Substitutions in a nanobody against a bacterial polymerase beta nucleotidyltransferase domain protein

Target sequence: MERIYEEIAKIGRRNRVQKIVLFGSRARNTNHEKSDIDIAVYGCDDFEQFQHEVEEQTWTLLQYDIIDMEQDGISEELKQEIKKDGVILYEKI

Starting nanobody (VHH) sequence: QVQLQESGGGLVQPGGSLRLSCAASGSISRYKLLGWYRQPPGKQREWVATINRADFTRYADSVKGRFAISRDNAKNTVYLQMNDLKPEDTAVYYCNAAVRYDESWGQGTQVTVSS

Predicted starting complex, target first:
């Protein structure tokens, strides 16, 4: 898993995103082996390109649930989950 | 699941080249990882090369710079170009296609590198 998180971080840097946060069962350590990789991305200008690169270039068979935190309608429950349990994978200095 | 059929194996002298093909019975574009593995005589199967959906490739150290994996989605075929072949490359070569919860293997094709 750490290699995959490093790959995601490199893609984030290349796409000039502000931050990437792991959430969900993997962030809480309640996941099973085949659980999805849930990530939230902040400050991403071209979300489609970022999503495409993560899904196509990373060396895992696991599925992603990638949330663009700049979109409207992000639930308060999701924001609170990320605040409580989120693990930062990448943050722009 | 797709069925995979390898071809292009054979007997070749050291320094020679072979191109292996892996024909799929259906679309290979649905698989995230396509790869080649080999089983040398009396040894366990070992990884050779993998190509992902973005056409990025990875190779085992023993074949890097000599082998090239590629694919043609329109023909549902995966290739392994094998150059500068050595006796230690002698093995049965297997094609593999993988996506979450779905993995397929070919029957294998023999490659023998010998004087």
């Amino acid at each position: 898993m750490e290699r995959i998180y490093e790959e995601i971080a490199k893609i984030g840097r290349r796409n000039r995103v502000q931050k990437i946060v792991l959430f969900g069962s993997r962030a809480r350590n309640t996941n099973h082996e085949k659980s999805d990789i849930d990530i939230a991305v902040y400050g991403c200008d071209d979300f489609e390109q970022f999503q495409h690169e993560v899904e196509e270039q990373t060396w895992t068979l696991l599925q992603y649930d990638i949330i663009d935190m700049e979109q409207d309608g992000i639930s308060e429950e999701l924001k609170q989950e990320i605040k409580k349990d989120g693990v930062i994978l990448y943050e722009k200095i | 699941q797709v069925q995979l059929q390898e071809s292009g194996g054979g007997l070749v002298q050291p320094g020679g080249s072979l191109r292996l093909s892996c024909a799929a019975s259906g679309s290979i574009s649905r698989y995230k990882l396509l790869g080649w593995y080999r089983q040398p005589p009396g040894k366990q199967r070992e990884w050779v090369a993998t190509i992902n959906r973005a056409d990025f490739t990875r190779y085992a150290d023993s074949v890097k710079g000599r082998f090239a994996i590629s694919r043609d989605n329109a023909k549902n075929t995966v290739y392994l170009q094998m150059n500068d072949l050595k006796p230690e490359d002698t093995a049965v070569y297997y094609c593999n296609a993988a996506v979450r919860y779905d993995e397929s293997w070919g029957q294998g094709t023999q490659v023998t590198v010998s004087s």

The target is a bacterial protein containing a polymerase beta nucleotidyltransferase domain, and the sequence may be just one domain of it. The site runs from the end of a helix (E55, E56, Q57) into a loop (T58, W59, T60, L61, L62, Q63), with E7 nearby on another helix. Numbering is sequential along each chain and follows no antibody scheme. All structures and binding changes here come from computer prediction, not from bench measurement.

In the starting model, K32 of the binder's CDR1 hydrogen-bonds to the target backbone at E55, T58 and T60. Binder residues L33, T50, N52, F56 and R58 gather around target W59. CDR2 also meets target E56, while CDR3 lies by target L61 and Q63. Each step is made on the current lead, initially the starting design, and compared with it.

Step 1. R58K/Y101I changes CDR2 and CDR3. Binder R58 rests on target W59 and forms a salt bridge with E7, but also sits near the like charge of target R3. Binder Y101 only grazes target K34. Basically, the pair pushes predicted binding downward. The variant has no reliable docked position, so its contacts cannot be read and the loss cannot be assigned to either substitution. The starting design remains the lead.

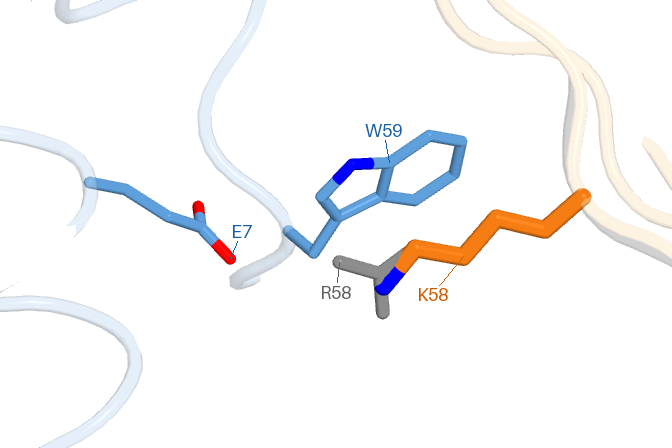
R58K near target E7 and W59, with the old side chain in gray, the new one in orange and target residues in blue. These views use one predicted model apiece and draw its polar contacts as dashes; the description keeps to bonds found in a majority of the models.

Step 2. R53T/R100Y replaces two binder arginines. R53 in CDR2 lies against target E56 and pairs with its charge. R100 in CDR3 forms a salt bridge with target D36, hydrogen-bonds to the K34 backbone, and both packs and hydrogen-bonds with Q63. The variant is predicted to show weaker binding than the current lead. Again the model finds no convincing placement. Neither new side chain can form a salt bridge, which may be the cost, though their shares are unknown. Both are dropped.

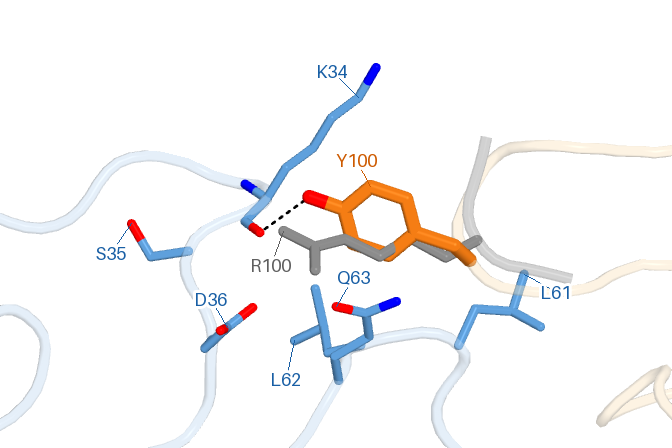
R100Y with target K34, S35, D36, L61, L62 and Q63.

Step 3. Y101L swaps the CDR3 tyrosine that brushes target K34 for an aliphatic residue. Taken on its own, Y101L appears to disfavor binding in the model. The complex is too uncertain to show what leucine touches, and the tyrosine's faint contact does not explain the loss. Its ring may help shape CDR3. This also makes Y101I a plausible cause in step 1. Y101 stays.

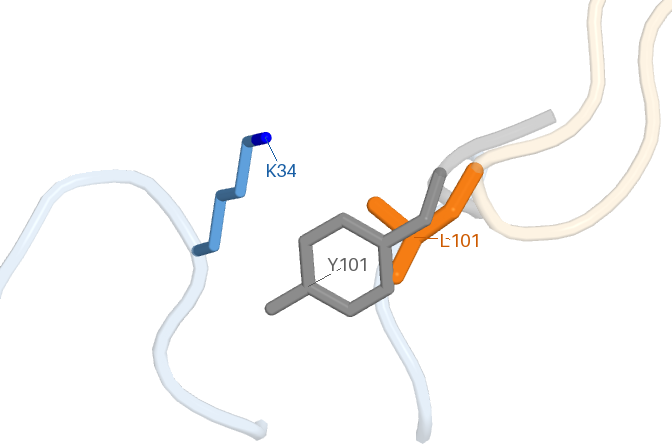
Y101L beside target K34.

Step 4. F56L/R58K alters two CDR2 residues that lie on target W59. Binder F56 also touches target Q57, and R58 sits between the attraction of E7 and the repulsion of R3. Basically, the pair pushes predicted binding upward. L56 keeps the contacts with Q57 and W59. K58 stays on W59 but engages neither E7 nor R3. Relief of the repulsion may outweigh the lost salt bridge, or leucine may fit more easily, and the paired change cannot distinguish these. F56L/R58K becomes the current lead.

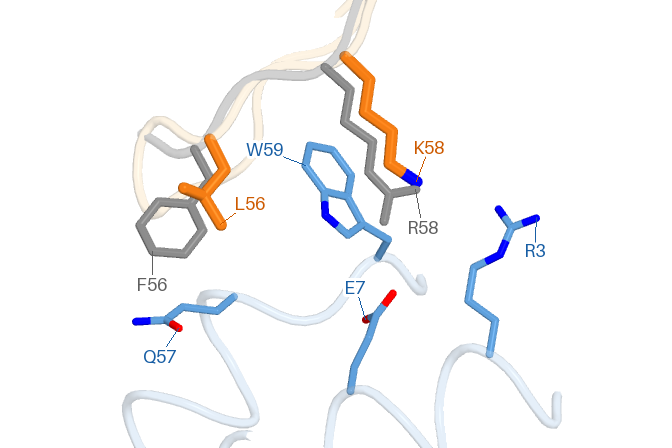
F56L and R58K with target R3, E7, Q57 and W59.

Step 5. R53Y/Y101F replaces the binder arginine paired with target E56 and removes the hydroxyl from Y101, which in this lead packs against target K34. The variant is expected to bind more weakly than the current lead. Y53 still lies on E56 but offers no opposite charge, and F101 scarcely reaches K34. Either the missing salt bridge or the looser CDR3 contact could be responsible. The lead is unchanged.

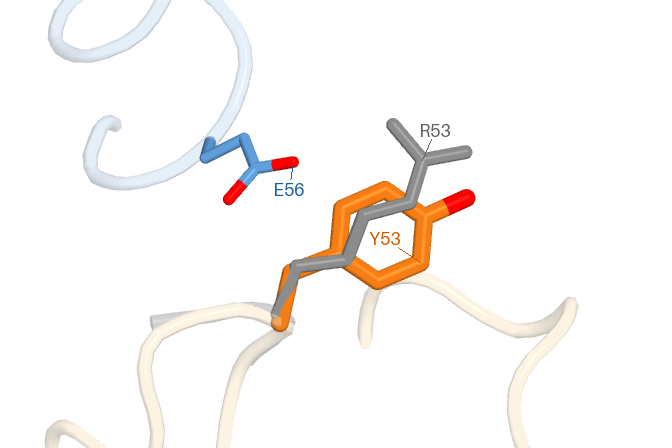
R53Y beside target E56.

Step 6. L56Q/Y101W puts a polar side chain where binder L56 meets target Q57 and W59, and a larger ring where Y101 meets target K34. Taken together, the two appear to disfavor binding in the prediction. Both new residues keep the same neighbors, but hydrogen bonds disappear elsewhere, from binder N52 to the target Q57 backbone and from binder R100 to the target K34 backbone. That suggests a small shift in how the loops sit. Neither substitution is kept.

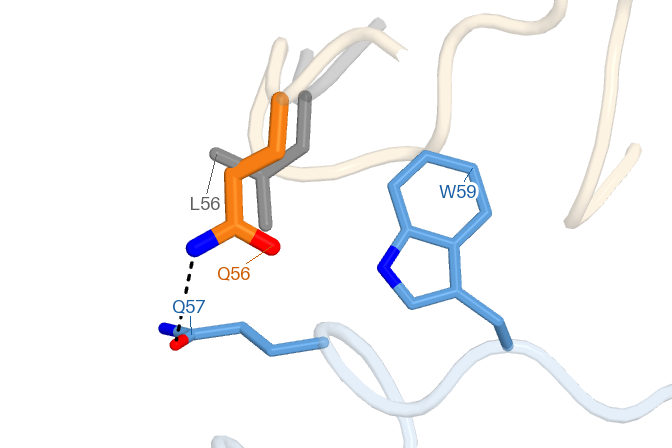
L56Q with target Q57 and W59.

Step 7. V99S/R100H changes adjacent CDR3 positions. Binder V99 lightly touches target L61, while R100 reaches target K34, D36 and Q63. Basically, this pair moves predicted binding upward. S99 remains marginal to L61. H100 gives up K34 and the D36 salt bridge, keeps the packing and hydrogen bond with Q63, and adds a hydrogen bond to the L61 backbone. Binder Y101 also leaves K34 and hydrogen-bonds to Q63. CDR3 seems better served by the L61 to Q63 stretch than by the longer reach to D36, although neither substitution can claim the gain alone. Both go into the current lead.

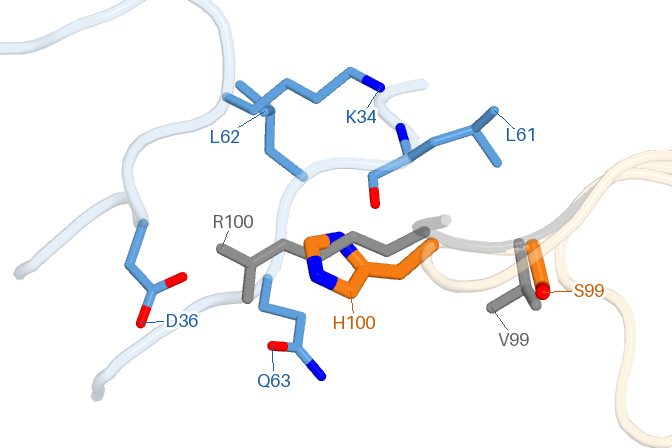
R100H and V99S with target K34, D36, L61, L62 and Q63.

Step 8. N52L/A98F adds hydrophobic bulk to two binder loops. N52 in CDR2 hydrogen-bonds to the target Q57 backbone and rests on W59, and A98 in CDR3 rests on target L61. The variant is predicted to bind about as well as the current lead. L52 exchanges the hydrogen bond for packing on Q57 and keeps W59, while F98 stays on L61. Binder K32 gains contact with target E56 but loses a hydrogen bond to T58 and its packing on T60, and binder L33 slips off W59. The substitutions could each be neutral or could offset one another. The pair is not adopted.

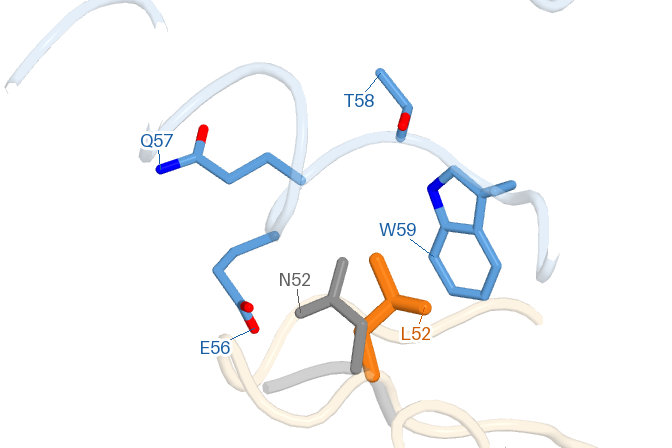
N52L among target E56, Q57, T58 and W59.

Step 9. L33V/S99R shortens the CDR1 leucine lying on target W59 and L61, and lengthens the CDR3 serine at the edge of L61. As a pair, they appear to disfavor modelled binding. V33 still touches both target residues, and R99 finds no more contact than serine had. Meanwhile binder K32 loses its hydrogen bonding to target T58, backbone included, and Y101 loses its bond to Q63. A smaller residue at 33 or a larger one at 99 may unsettle these polar neighbors. The lead stands.

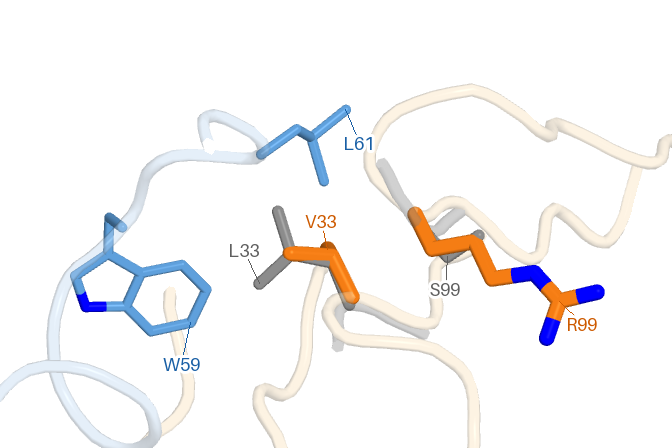
L33V and S99R with target W59 and L61.

Step 10. R53Y/S99M replaces the binder arginine that pairs with target E56 and the serine that skims target L61. Basically, the combination pushes predicted binding sharply downward. No trustworthy arrangement of the complex emerges. Losing the charge at 53 is a likely contributor, as in steps 2 and 5, but methionine at 99 may add its own cost. Both are discarded.

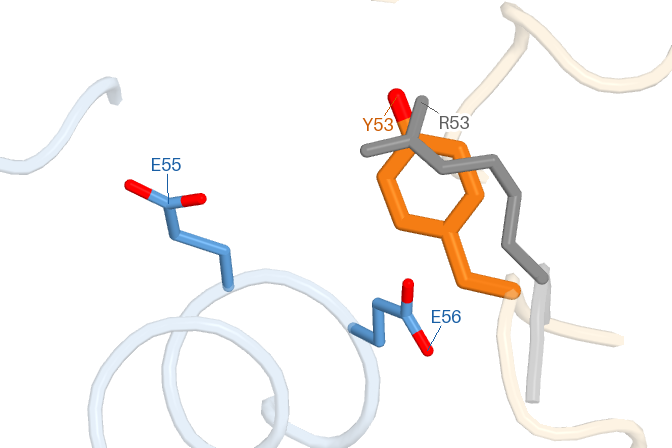
R53Y near target E55 and E56.

Step 11. N52L is now made alone, removing the binder asparagine that bonds to the target Q57 backbone and touches W59. This variant is expected to show stronger binding than the current lead. L52 packs against both Q57 and W59, and binder K32 and L33 shift just as in step 8. A nonpolar side chain beside the tryptophan is apparently worth more than the hydrogen bond it replaces. Since step 8 began from the same lead, A98F seems to have cancelled this benefit, perhaps through crowding near L61. N52L joins the current lead.

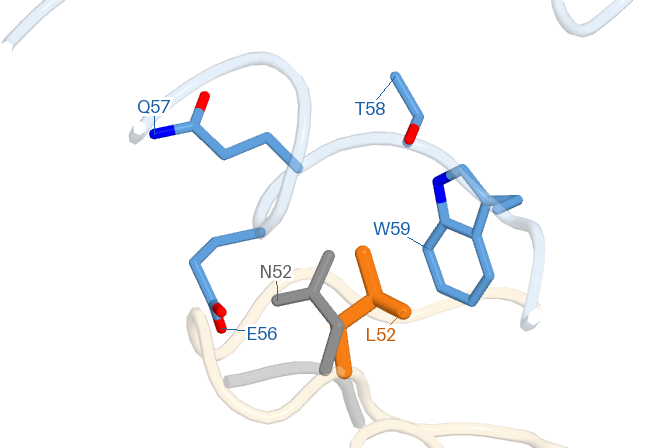
N52L with target E56, Q57, T58 and W59.

Step 12. L56G removes the CDR2 side chain lying against target Q57 and W59. Taken on its own, L56G appears to be binding-neutral in the model. Glycine retains only a trace of contact with W59, while binder L33 regains its packing there. That may compensate, or L52 may already cover this surface well enough to make the side chain at 56 dispensable. With no clear gain, L56 stays.

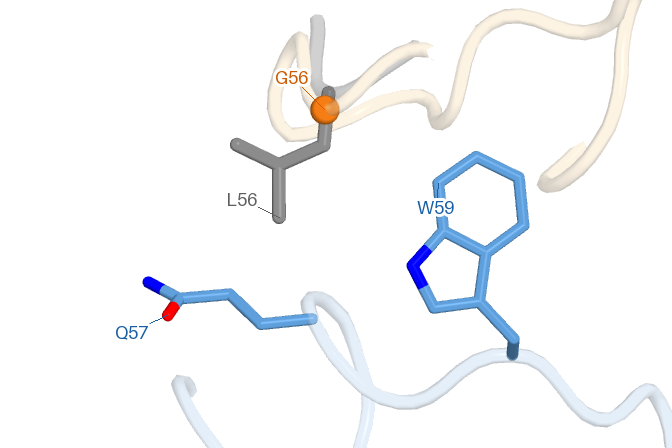
L56G next to target Q57 and W59.

Step 13. A54K/K58S changes binder A54, which sits against target E56, and binder K58, which lies on target W59. Basically, the pair drives predicted binding far downward. K54 touches target H52, E56 and Q57 and hydrogen-bonds to H52, yet forms no salt bridge with E56. S58 still contacts W59. The added contacts do not explain the fall. Lysine may be too large for a site against the helix, or serine may cover the tryptophan poorly. Neither is carried forward.

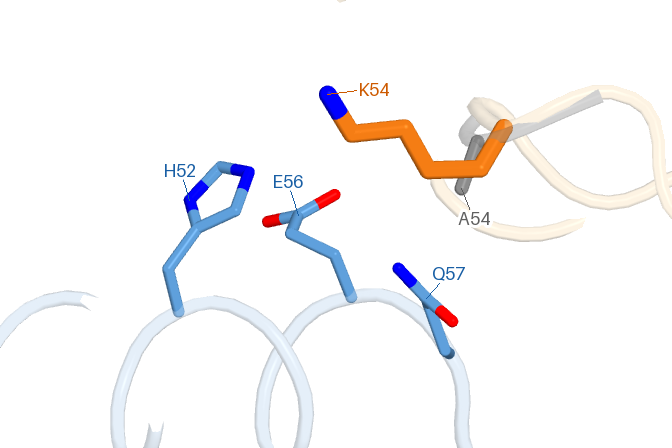
A54K with target H52, E56 and Q57.

Step 14. K58E reverses the charge of the binder lysine resting on target W59. The K58E variant is predicted to show binding on par with the current lead. E58 keeps the W59 contact and gains a salt bridge with target R3. Such a bridge may bring little because water competes for both charges and the acidic target E7 is nearby. Contact with W59 seems to matter more here than the sign of the charge. K58 is retained.

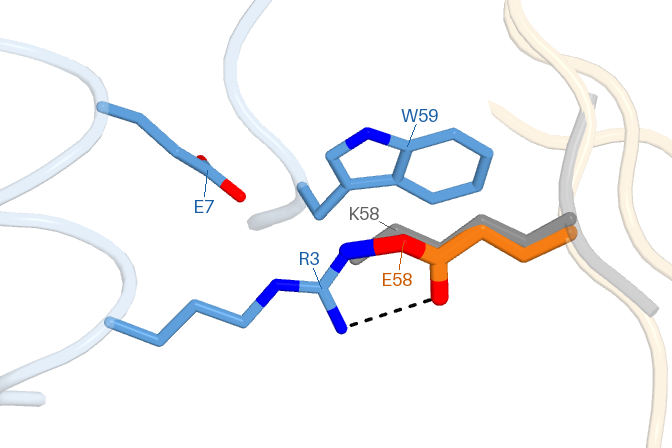
K58E with target R3, E7 and W59.

Step 15. L33F enlarges the CDR1 leucine, which in the current lead packs only against target L61. Taken on its own, L33F appears to favor binding in the prediction. F33 spans target W59, T60 and L61. The broad ring probably fills space that leucine left open, covering the hydrophobic stretch of the target loop more continuously. L33F enters the current lead.

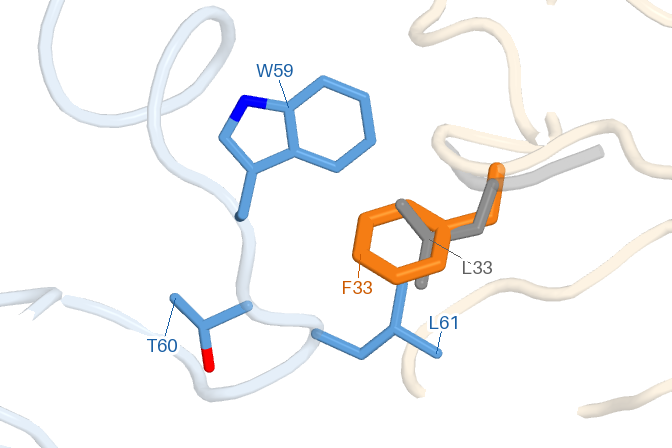
L33F against target W59, T60 and L61.

Step 16. S99L places a hydrophobic side chain where the CDR3 serine just reaches target L61. Basically, S99L pushes predicted binding downward. Leucine makes no closer contact with L61. Binder A98 gains packing there, but Y101 loses its hydrogen bond to target Q63 and returns to K34. The same bond vanished in the S99R variant, so bulk at 99 probably disturbs the CDR3 arrangement reached in step 7. S99 stays.

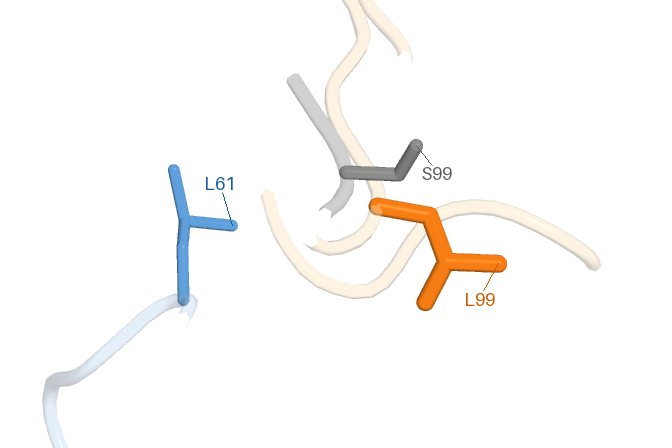
S99L near target L61.

Step 17. R53K keeps the positive charge of the CDR2 residue that forms a salt bridge with target E56. The R53K variant is expected to show weaker binding than the current lead. K53 preserves the bridge and packs on E56, and binder K32 regains a hydrogen bond to target T58, though binder K58 comes close to the like charge of target R3. These contacts give no clear explanation. Arginine's flat guanidinium group may hold the glutamate in a better geometry, or the new repulsion may matter. R53 is kept.

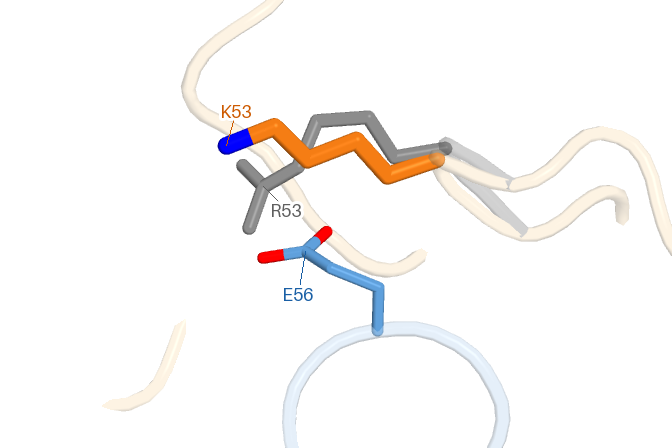
R53K beside target E56.

The best design overall is the lead from step 15, carrying L33F/N52L/F56L/R58K/V99S/R100H. Its interface is modelled with confidence, and its predicted binding is far better than that of the starting design.

Final nanobody sequence: QVQLQESGGGLVQPGGSLRLSCAASGSISRYKFLGWYRQPPGKQREWVATILRADLTKYADSVKGRFAISRDNAKNTVYLQMNDLKPEDTAVYYCNAASHYDESWGQGTQVTVSS

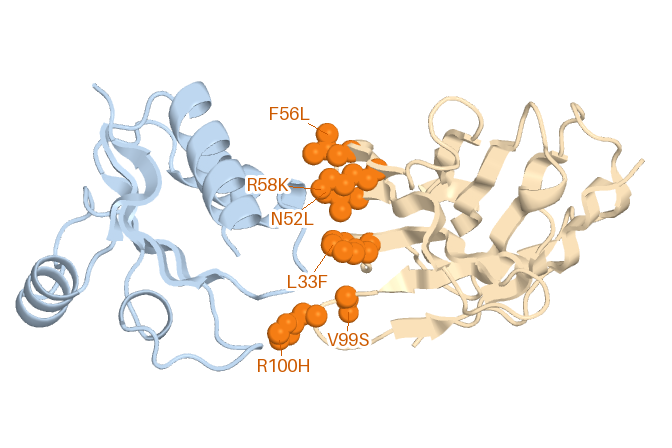
The whole final complex, with the target in pale blue, the binder in pale orange and the side chains that differ from the start as orange spheres.

For this target, the predictions favor a binder that covers W59 and L61 with hydrophobic side chains and holds the surrounding loop with polar ones. The clearest individual gains come from an aromatic residue at binder position 33 and leucine at 52. Binder T50, L56 and K58 complete the surround of W59, although 56 tolerates glycine and 58 tolerates either charge. Binder K32 bonds to the target backbone at E55, T58 and T60 and looks like an anchor, but it is never varied.

At the helix, the predictions favor arginine at binder position 53 facing target E56, even over lysine, with a small alanine beside it at 54. In CDR3 they favor small residues at 98 and 99, histidine at 100 bonding to the target L61 backbone, and tyrosine at 101 bonding to Q63. They argue against replacing R53 or Y101, adding bulk at 98 or 99, and combining lysine at 54 with serine at 58. Salt bridges to the outlying target residues R3, E7 and D36 appear dispensable in these models.